# Minibinder edits against a RelE/ParE family toxin

The target was a type II toxin-antitoxin system RelE/ParE family toxin from Chitinophagaceae.

Target sequence: MPKYFITKKAVEDLTAIWEYTFETWSERQADKYYAMLAATFEQILEHPEMGKKYPEVDAGLMGLRVGKHIVFYRMMPANDIEVIRILHQSMDLKSRMEE

Starting binder: SLSGEVKAKFDGKDGYVQIQVEVRSEEEAKKLEDEAIELAREELKKNGVEDVELLSKEFKRLNPYLFEYSFVFRDKKTGERYEAEVVLLRRRKQ

Backbone model:
């Protein structure tokens, strides 16, 4: 069965997104936004080609817009998915991807 | 007990392993320390680090959906240290 793996940096991104949304909006909005991100990981597993290619950032990198963020991922052997980063759409993607 | 599929990634160059499991609640995550230690030991063993001692352990709640055990192990043969992170992911609040 295909599965997703969330990298250390993506875990940090998820942590920060919930906290920012909680502080800026509300706990209810933070929970709702997080649920939307989590559902997107499952959607990517089911349809990994649905994302946009980002070869200018890194070879093989895919991205899917969700809310104000882009979920960056790679397709792995056995149809697994590696979630690489979850970055705000306004960020300098190449600079942030290389951290 | 851990009921979901375990996912792991080993980086022998940096002495690091990450393991992911699903949990149903923060309470479940907090009860799983011994299981998390064993998962980390097993992953190290699979990757040739067969005899380790646990040097430190820490649990953190990163947000309401993400919890993390951080372990430092020492390879008894080489003295090299390995950091293991067991990330516990909760799909929904309960």
């Amino acid at each position: 069965m295909p599965k997703y793996f969330i990298t250390k940096k993506a875990v940090e991104d998820l942590t920060a997104i919930w906290e920012y949304t909680f502080e800026t909006w509300s706990e209810r909005q933070a929970d709702k936004y997080y649920a939307m991100l989590a559902a997107t990981f499952e959607q990517i597993l089911e349809h990994p080609e649905m994302g946009k290619k980002y070869p200018e950032v890194d070879a093989g990198l895919m991205g899917l817009r969700v809310g104000k963020h882009i979920v960056f991922y790679r397709m792995m052997p056995a149809n697994d998915i590696e979630v690489i980063r979850i970055l705000h759409q306004s960020m300098d993607l190449k600079s942030r991807m290389e951290e | 007990s851990l009921s979901g599929e375990v996912k792991a990634k080993f980086d022998g160059k940096d002495g690091y392993v990450q393991i992911q499991v699903e949990v149903r609640s923060e309470e479940e995550a907090k009860k799983l320390e011994d299981e998390a230690i064993e998962l980390a030991r097993e992953e190290l063993k699979k990757n040739g680090v067969e005899d380790v001692e646990l040097l430190s352990k820490e649990f953190k709640r990163l947000n309401p959906y993400l919890f993390e055990y951080s372990f430092v192990f020492r390879d008894k043969k080489t003295g090299e240290r390995y950091e293991a992170e067991v990330v516990l992911l909760r799909r929904r609040k309960q």

All structures and outcomes here were computed rather than measured, with each effect judged by comparing predicted interfaces.

## E5L/Q20M/E83L

The first candidate, E5L/Q20M/E83L, was predicted to be a far looser binder than the starting sequence. Binder E5 had formed a salt bridge with target K3, and Q20, in the binder's second strand, had hydrogen-bonded to the backbone of target I6. Binder E83 had no stable partner. Hydrophobic side chains cannot replace those polar bonds, a plausible cause, but the candidate had no reliable docked position to inspect.

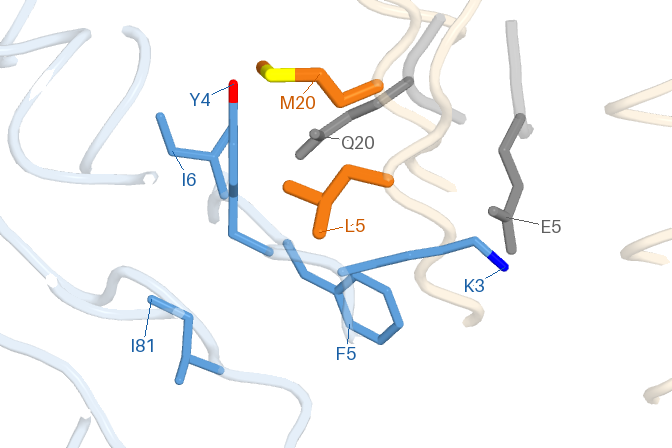
Q20M and E5L near target K3, Y4, F5 and I6, with old side chains gray, new ones orange and target residues blue. These views use one predicted model apiece and draw its polar contacts as dashes; some don't hold up in repeat predictions, and the text doesn't count them.

## E85D/R91I

In silico, E85D/R91I raised affinity, and the candidate became the parent sequence. The shorter D85, in the binder's fifth strand, kept the salt bridge with target K8. In the following loop, I91 gave up arginine's salt bridge with target E42 and only grazed target Y4 and Y34. The backbone of binder R90 gained a hydrogen bond to target Y34, so the loop may have settled more favorably, though neither edit was tested alone.

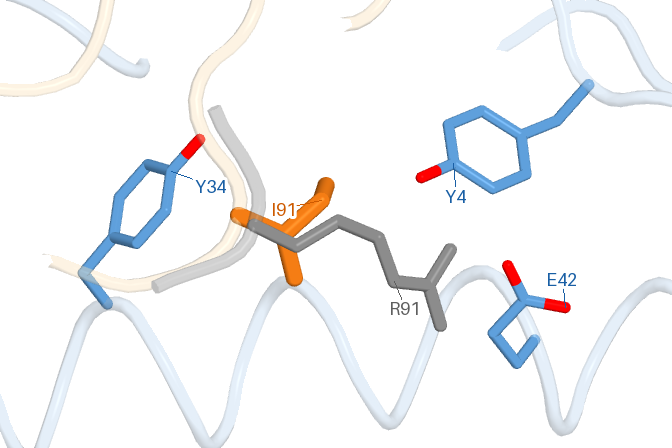
R91I with target Y4, Y34 and E42.

## V87A

V87A seemed to diminish predicted affinity sharply. Valine, in the binder's fifth strand, had rested against V11 on a target helix, whereas alanine made no lasting contact. New interactions with target K8, including a salt bridge from binder E83, did not compensate. Hydrophobic cover over target V11 therefore appeared important.

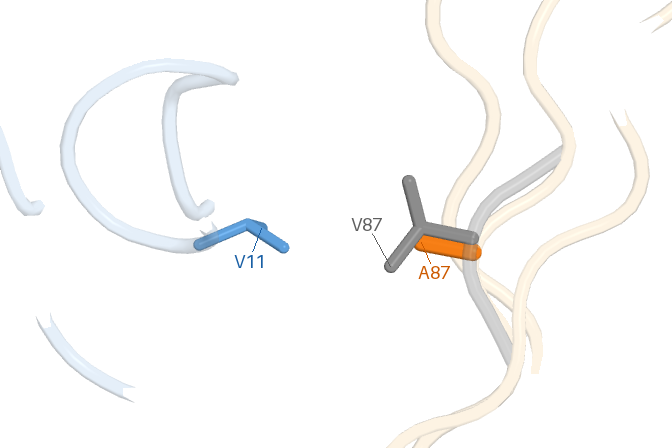
V87A beside target V11.

## K7I/K93N

The model said K7I/K93N left the interface about as strong as before, and the parent sequence was kept. In the binder's first strand, I7 still lay against target K3 and F5 but lost lysine's contact with target Y4 and salt bridge with target D80. Near the binder's C-terminus, N93 lost salt bridges with target E27 and D31. These charge pairs probably contributed little, as is common when they are exposed to water.

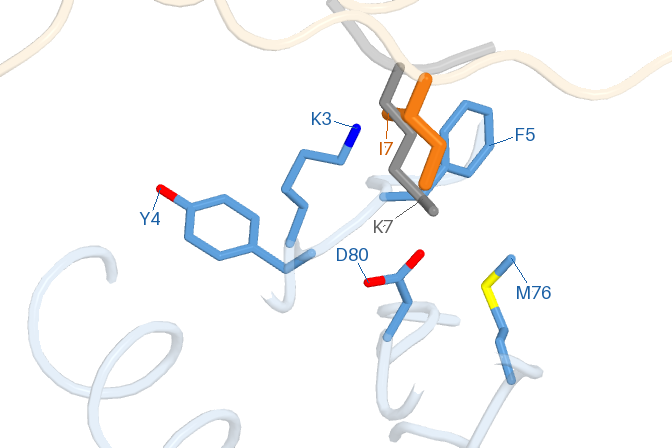
K7I with target K3, Y4, F5, M76 and D80.

## K7R/K9L/Y65N

K7R/K9L/Y65N greatly weakened predicted binding. Binder R7 preserved the salt bridge with target D80, while L9, on the same strand, stayed against target F5 but could not pair with target E82. Loop residue N65 kept tyrosine's hydrogen bond to target D31 and contact with target Y34, but no longer packed against target W18 or D31. Losing the lysine charge or the aromatic ring could each have been costly.

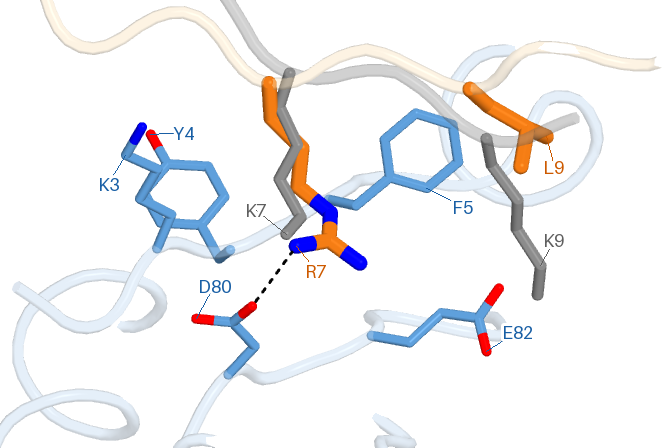
K7R and K9L with target K3, F5, D80 and E82.

## K9L/R90Y

With K9L/R90Y, the candidate was expected to bind far more loosely than the parent sequence, and it could not be placed on the target with confidence. Leucine again removed the charge that paired with target E82. Binder R90 had bonded to target Y34 through its backbone, which tyrosine could also do in principle. Suspicion thus fell on K9L, without clearing R90Y.

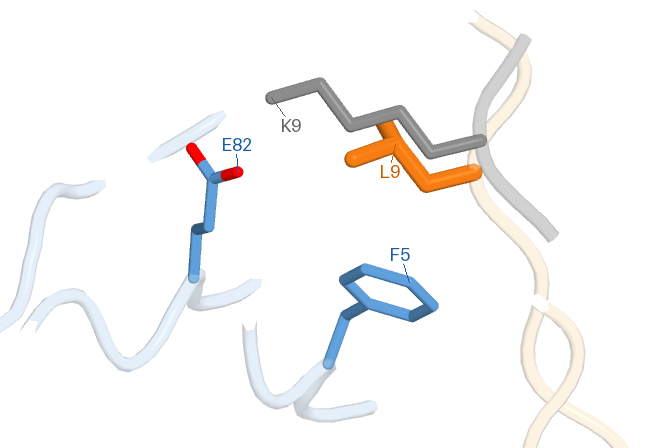
K9L with target F5 and E82.

## L66M

In silico, L66M increased affinity, and it was carried forward. Leucine, in the binder's fourth strand, had touched target L14 and T15; methionine touched target V11 and L14. Its longer, flexible chain may have fitted this hydrophobic helix face better. Binder N63 gained a hydrogen bond to target T15, while binder L62, V87 and R90 lost their respective contacts with target T15, V11 and Y34. Target V11 thus stayed covered, now by methionine.

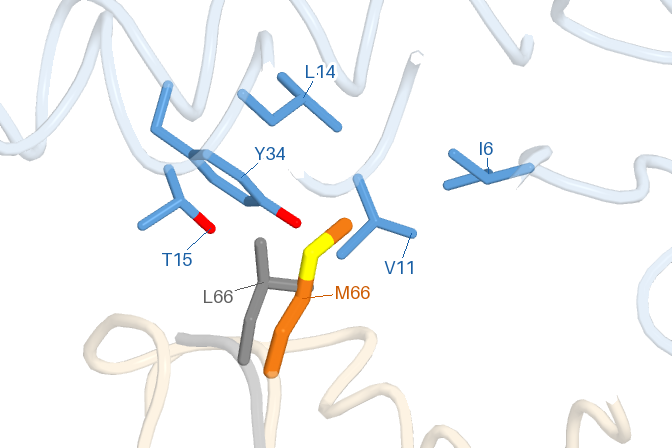
L66M with target I6, V11, L14, T15 and Y34.

## K9L/K31G/R92V

K9L/K31G/R92V appeared to reduce modelled affinity. Binder L9 once more kept target F5 and lost the salt bridge with target E82. Binder position 31 made no stable target contact either way, but glycine may have destabilized the helix it sat in. Loop residue V92 gained packing against target Y34 and A35, which apparently did not offset the other edits.

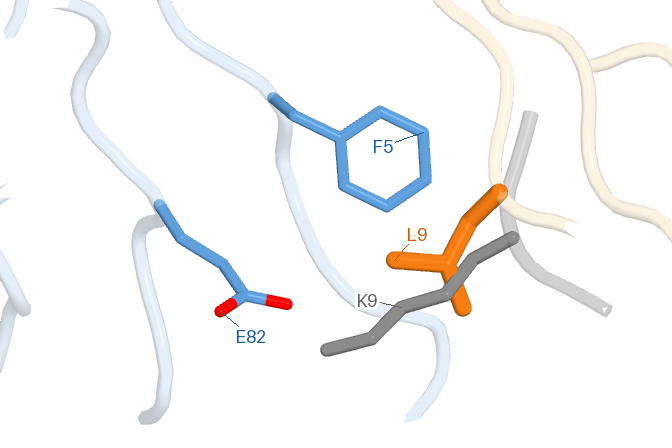
K9L beside target F5 and E82.

## L62P

According to the model, L62P weakened the interface severely. Leucine, in the binder's third strand, had only brushed target V11, T15 and E19, and proline still brushed the last two. Farther away, binder Q18 lost a hydrogen bond to the backbone of target K8, and binder Y65 came off target W18. Proline lacks an amide hydrogen and restricts the backbone, so it may have distorted the strand and adjoining loop.

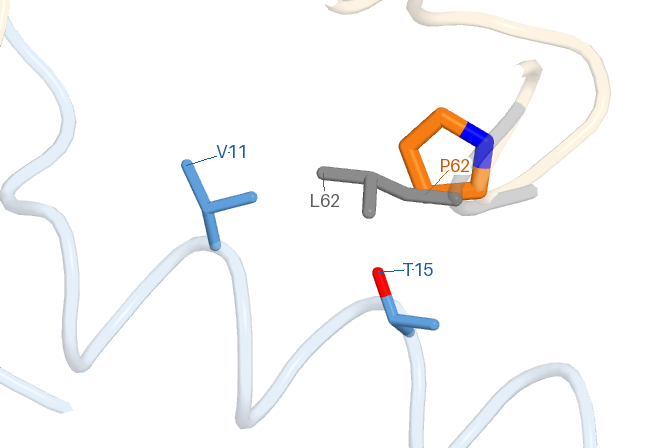
L62P with target V11 and T15.

## I91V

I91V had essentially no effect on predicted binding and was not kept. Isoleucine in this binder loop had just grazed target Y4, and the smaller valine made no stable contact. There was apparently little to lose.

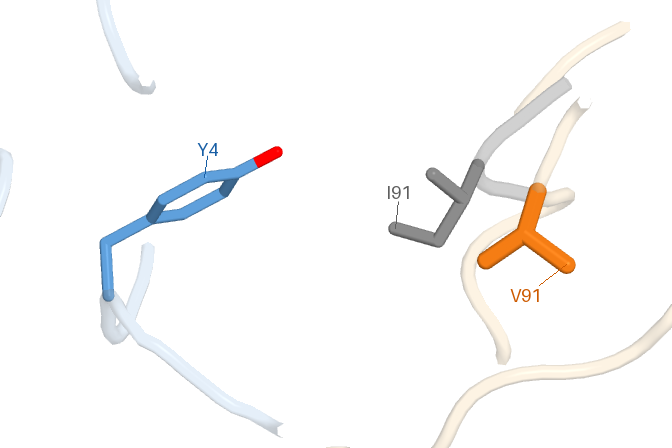
I91V near target Y4.

## Y65F/E68K/R92V

The Y65F/E68K/R92V candidate was computed to be a tighter binder and became the parent sequence. Binder F65 still packed against target D31 and Y34, although it lost the hydrogen bond to D31 and the contact with target W18. Binder V92 and M66 both gained contact with target Y34, and L62 returned to target T15. Binder K68 lost glutamate's faint contact with target K8, while the bonds from binder D85 to target K8 and binder N63 to target T15 disappeared. Hydrophobic packing around target Y34 may have outweighed these polar losses, but no single edit could be credited.

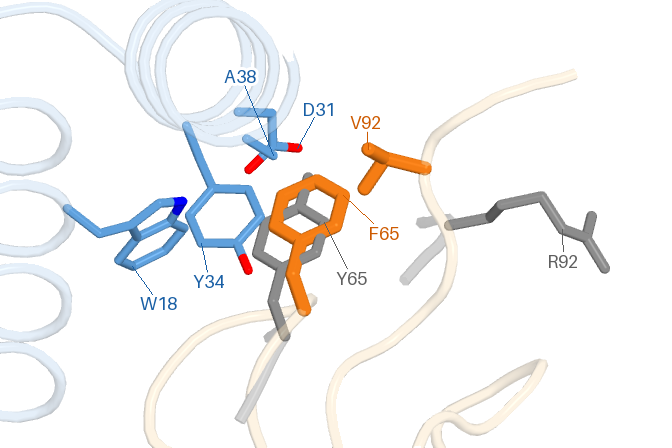
Y65F and R92V with target W18, D31, Y34 and A38.

## E5D/L62G/V92D

In silico, E5D/L62G/V92D lowered affinity drastically. Binder D5 gained a salt bridge with target K3, but G62 only skimmed target T15, where leucine had packed, and the charged D92 left target Y34. The loss of these two nonpolar contacts, perhaps with a strand loosened by glycine, was the likely cost.

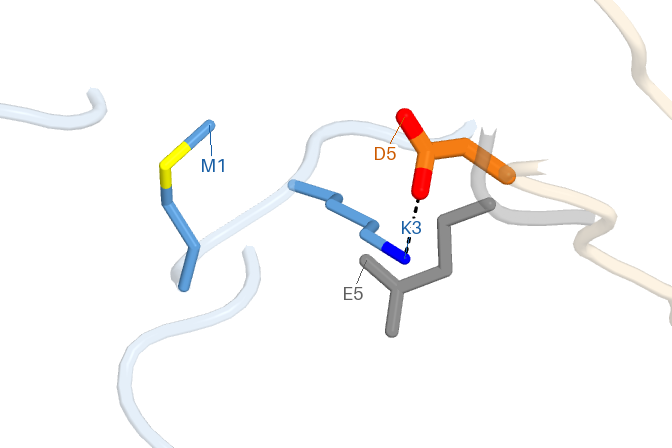
E5D with target M1 and K3.

## K9F/Q20S

K9F/Q20S seemed to cut predicted affinity steeply, and no dependable complex emerged. Binder K9 had packed against target F5 and paired with target E82, and phenylalanine could not supply that charge. Binder Q20 had hydrogen-bonded to the backbone of target Y4 and I6, which serine was probably too short to reach. Either loss could have loosened the hold on the target's strands.

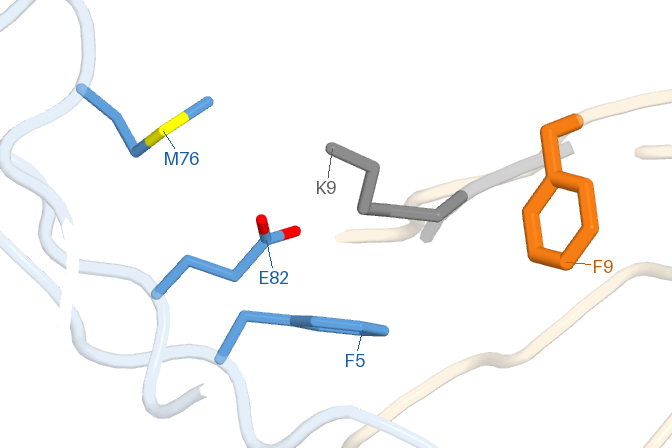
K9F overlaid on the parent sequence's pose, with target F5, M76 and E82.

## P64S/F65L/V87T

The model indicated that P64S/F65L/V87T made the interface much weaker. Binder S64 exchanged proline's packing against target W18 for a hydrogen bond to target D31. Binder L65 and T87 kept their predecessors' partners, though with no aromatic ring at 65 and a hydroxyl now beside the nonpolar target V11. Binder L62 and L89 lost contact with target T15 and I6, respectively. A more flexible loop and poorer hydrophobic packing may both have contributed.

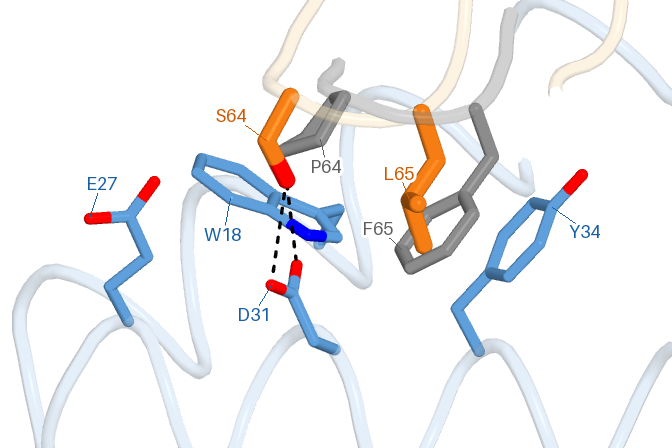
F65L and P64S with target W18, E27, D31 and Y34.

## K7R

K7R made no appreciable difference to predicted binding and was not adopted. Binder R7 packed against target K3 and F5 as lysine had, but lacked the salt bridge with target D80. As with isoleucine earlier, this suggested that the packing at this position was enough.

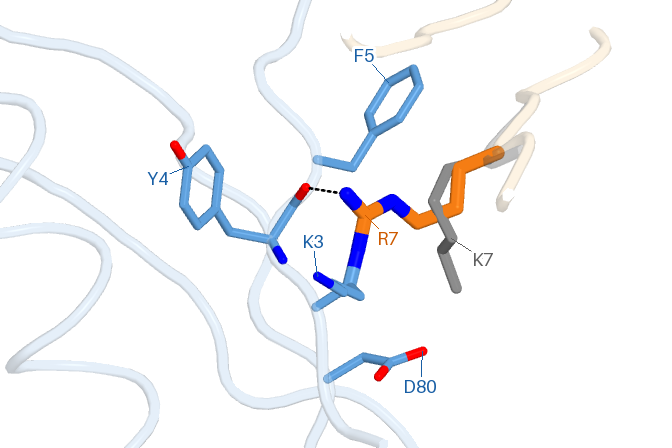
K7R with target K3, Y4, F5 and D80.

## N63E/L89D

N63E/L89D gave a candidate expected to bind much more loosely than the parent sequence, with no trustworthy placement on the target. Binder N63 had rested against target W18, and binder L89, in the fifth strand, against target I6. Both edits put negative charges beside nonpolar side chains, where shedding water would probably be costly.

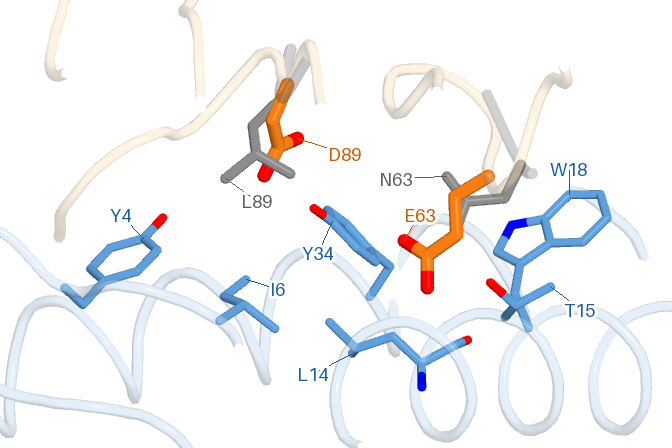
N63E and L89D overlaid on the parent sequence's pose, with target I6, L14, W18 and Y34.

## K7G/L62S/P64A

In silico, K7G/L62S/P64A brought a large drop in affinity, and the binder's position became uncertain. Binder K7 had packed against target K3 and F5, L62 against target T15, and P64 against target W18. Shrinking all three probably removed support from both the target's strand and its helix, though their shares could not be separated.

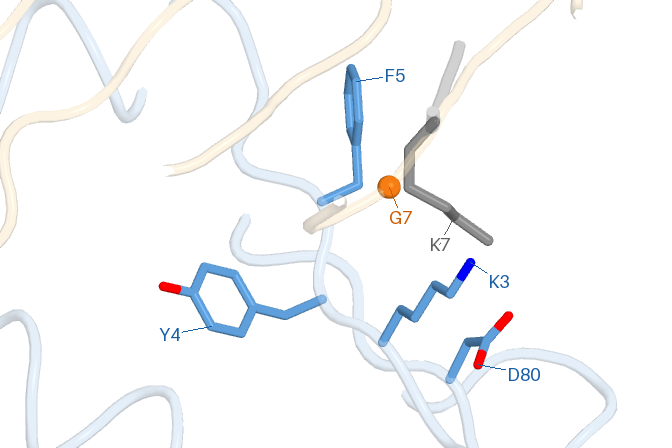
K7G with target K3, Y4, F5 and D80.

## The final design

The best design overall carried Y65F/L66M/E68K/E85D/R91I/R92V. Its interface was modelled with confidence, and it was predicted to bind far better than the starting sequence.

Final binder: SLSGEVKAKFDGKDGYVQIQVEVRSEEEAKKLEDEAIELAREELKKNGVEDVELLSKEFKRLNPFMFKYSFVFRDKKTGERYEADVVLLRIVKQ

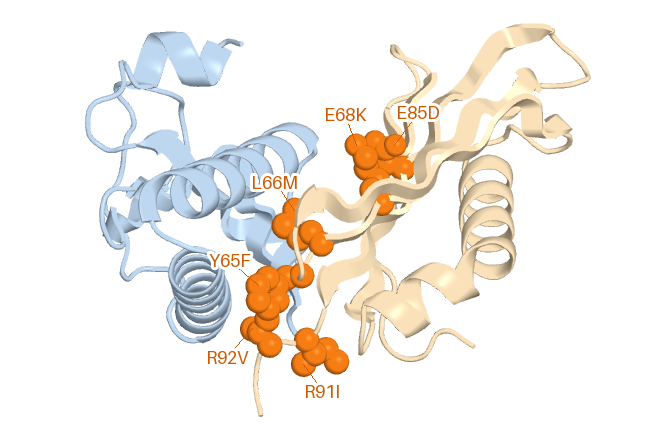
The final complex, with the target pale blue, the binder pale orange and side chains that differ from the start as orange spheres.

## What the target wanted from a binder

Along the target's strands, the predictions favored polar side chains with reach. Binder Q18 and Q20 hydrogen-bonded to the backbone of target Y4, I6 and K8, while K9 lay across target F5 and paired with target E82. Every candidate that replaced K9 or Q20 fared worse, although each carried other edits too. Binder position 7 tolerated lysine, arginine or isoleucine against target K3 and F5.

On the target's helices, the predictions favored hydrophobic packing: binder M66 and V87 at target V11, L62 at target T15, P64 at target W18, and F65, M66 and V92 around target Y34. Methionine at 66 and valine at 87 had the support of single edits, and position 65 appeared to prefer an aromatic ring. Binder L89 added nonpolar contact with target I6.

The predictions argued against alanine at binder position 87 and proline at 62 and, less directly, against shrinking 62 or 64 or placing acidic residues at 63, 89 or 92. Salt bridges with target E27, D31, E42 and D80 appeared dispensable, and new ones did not rescue candidates that had lost hydrophobic packing.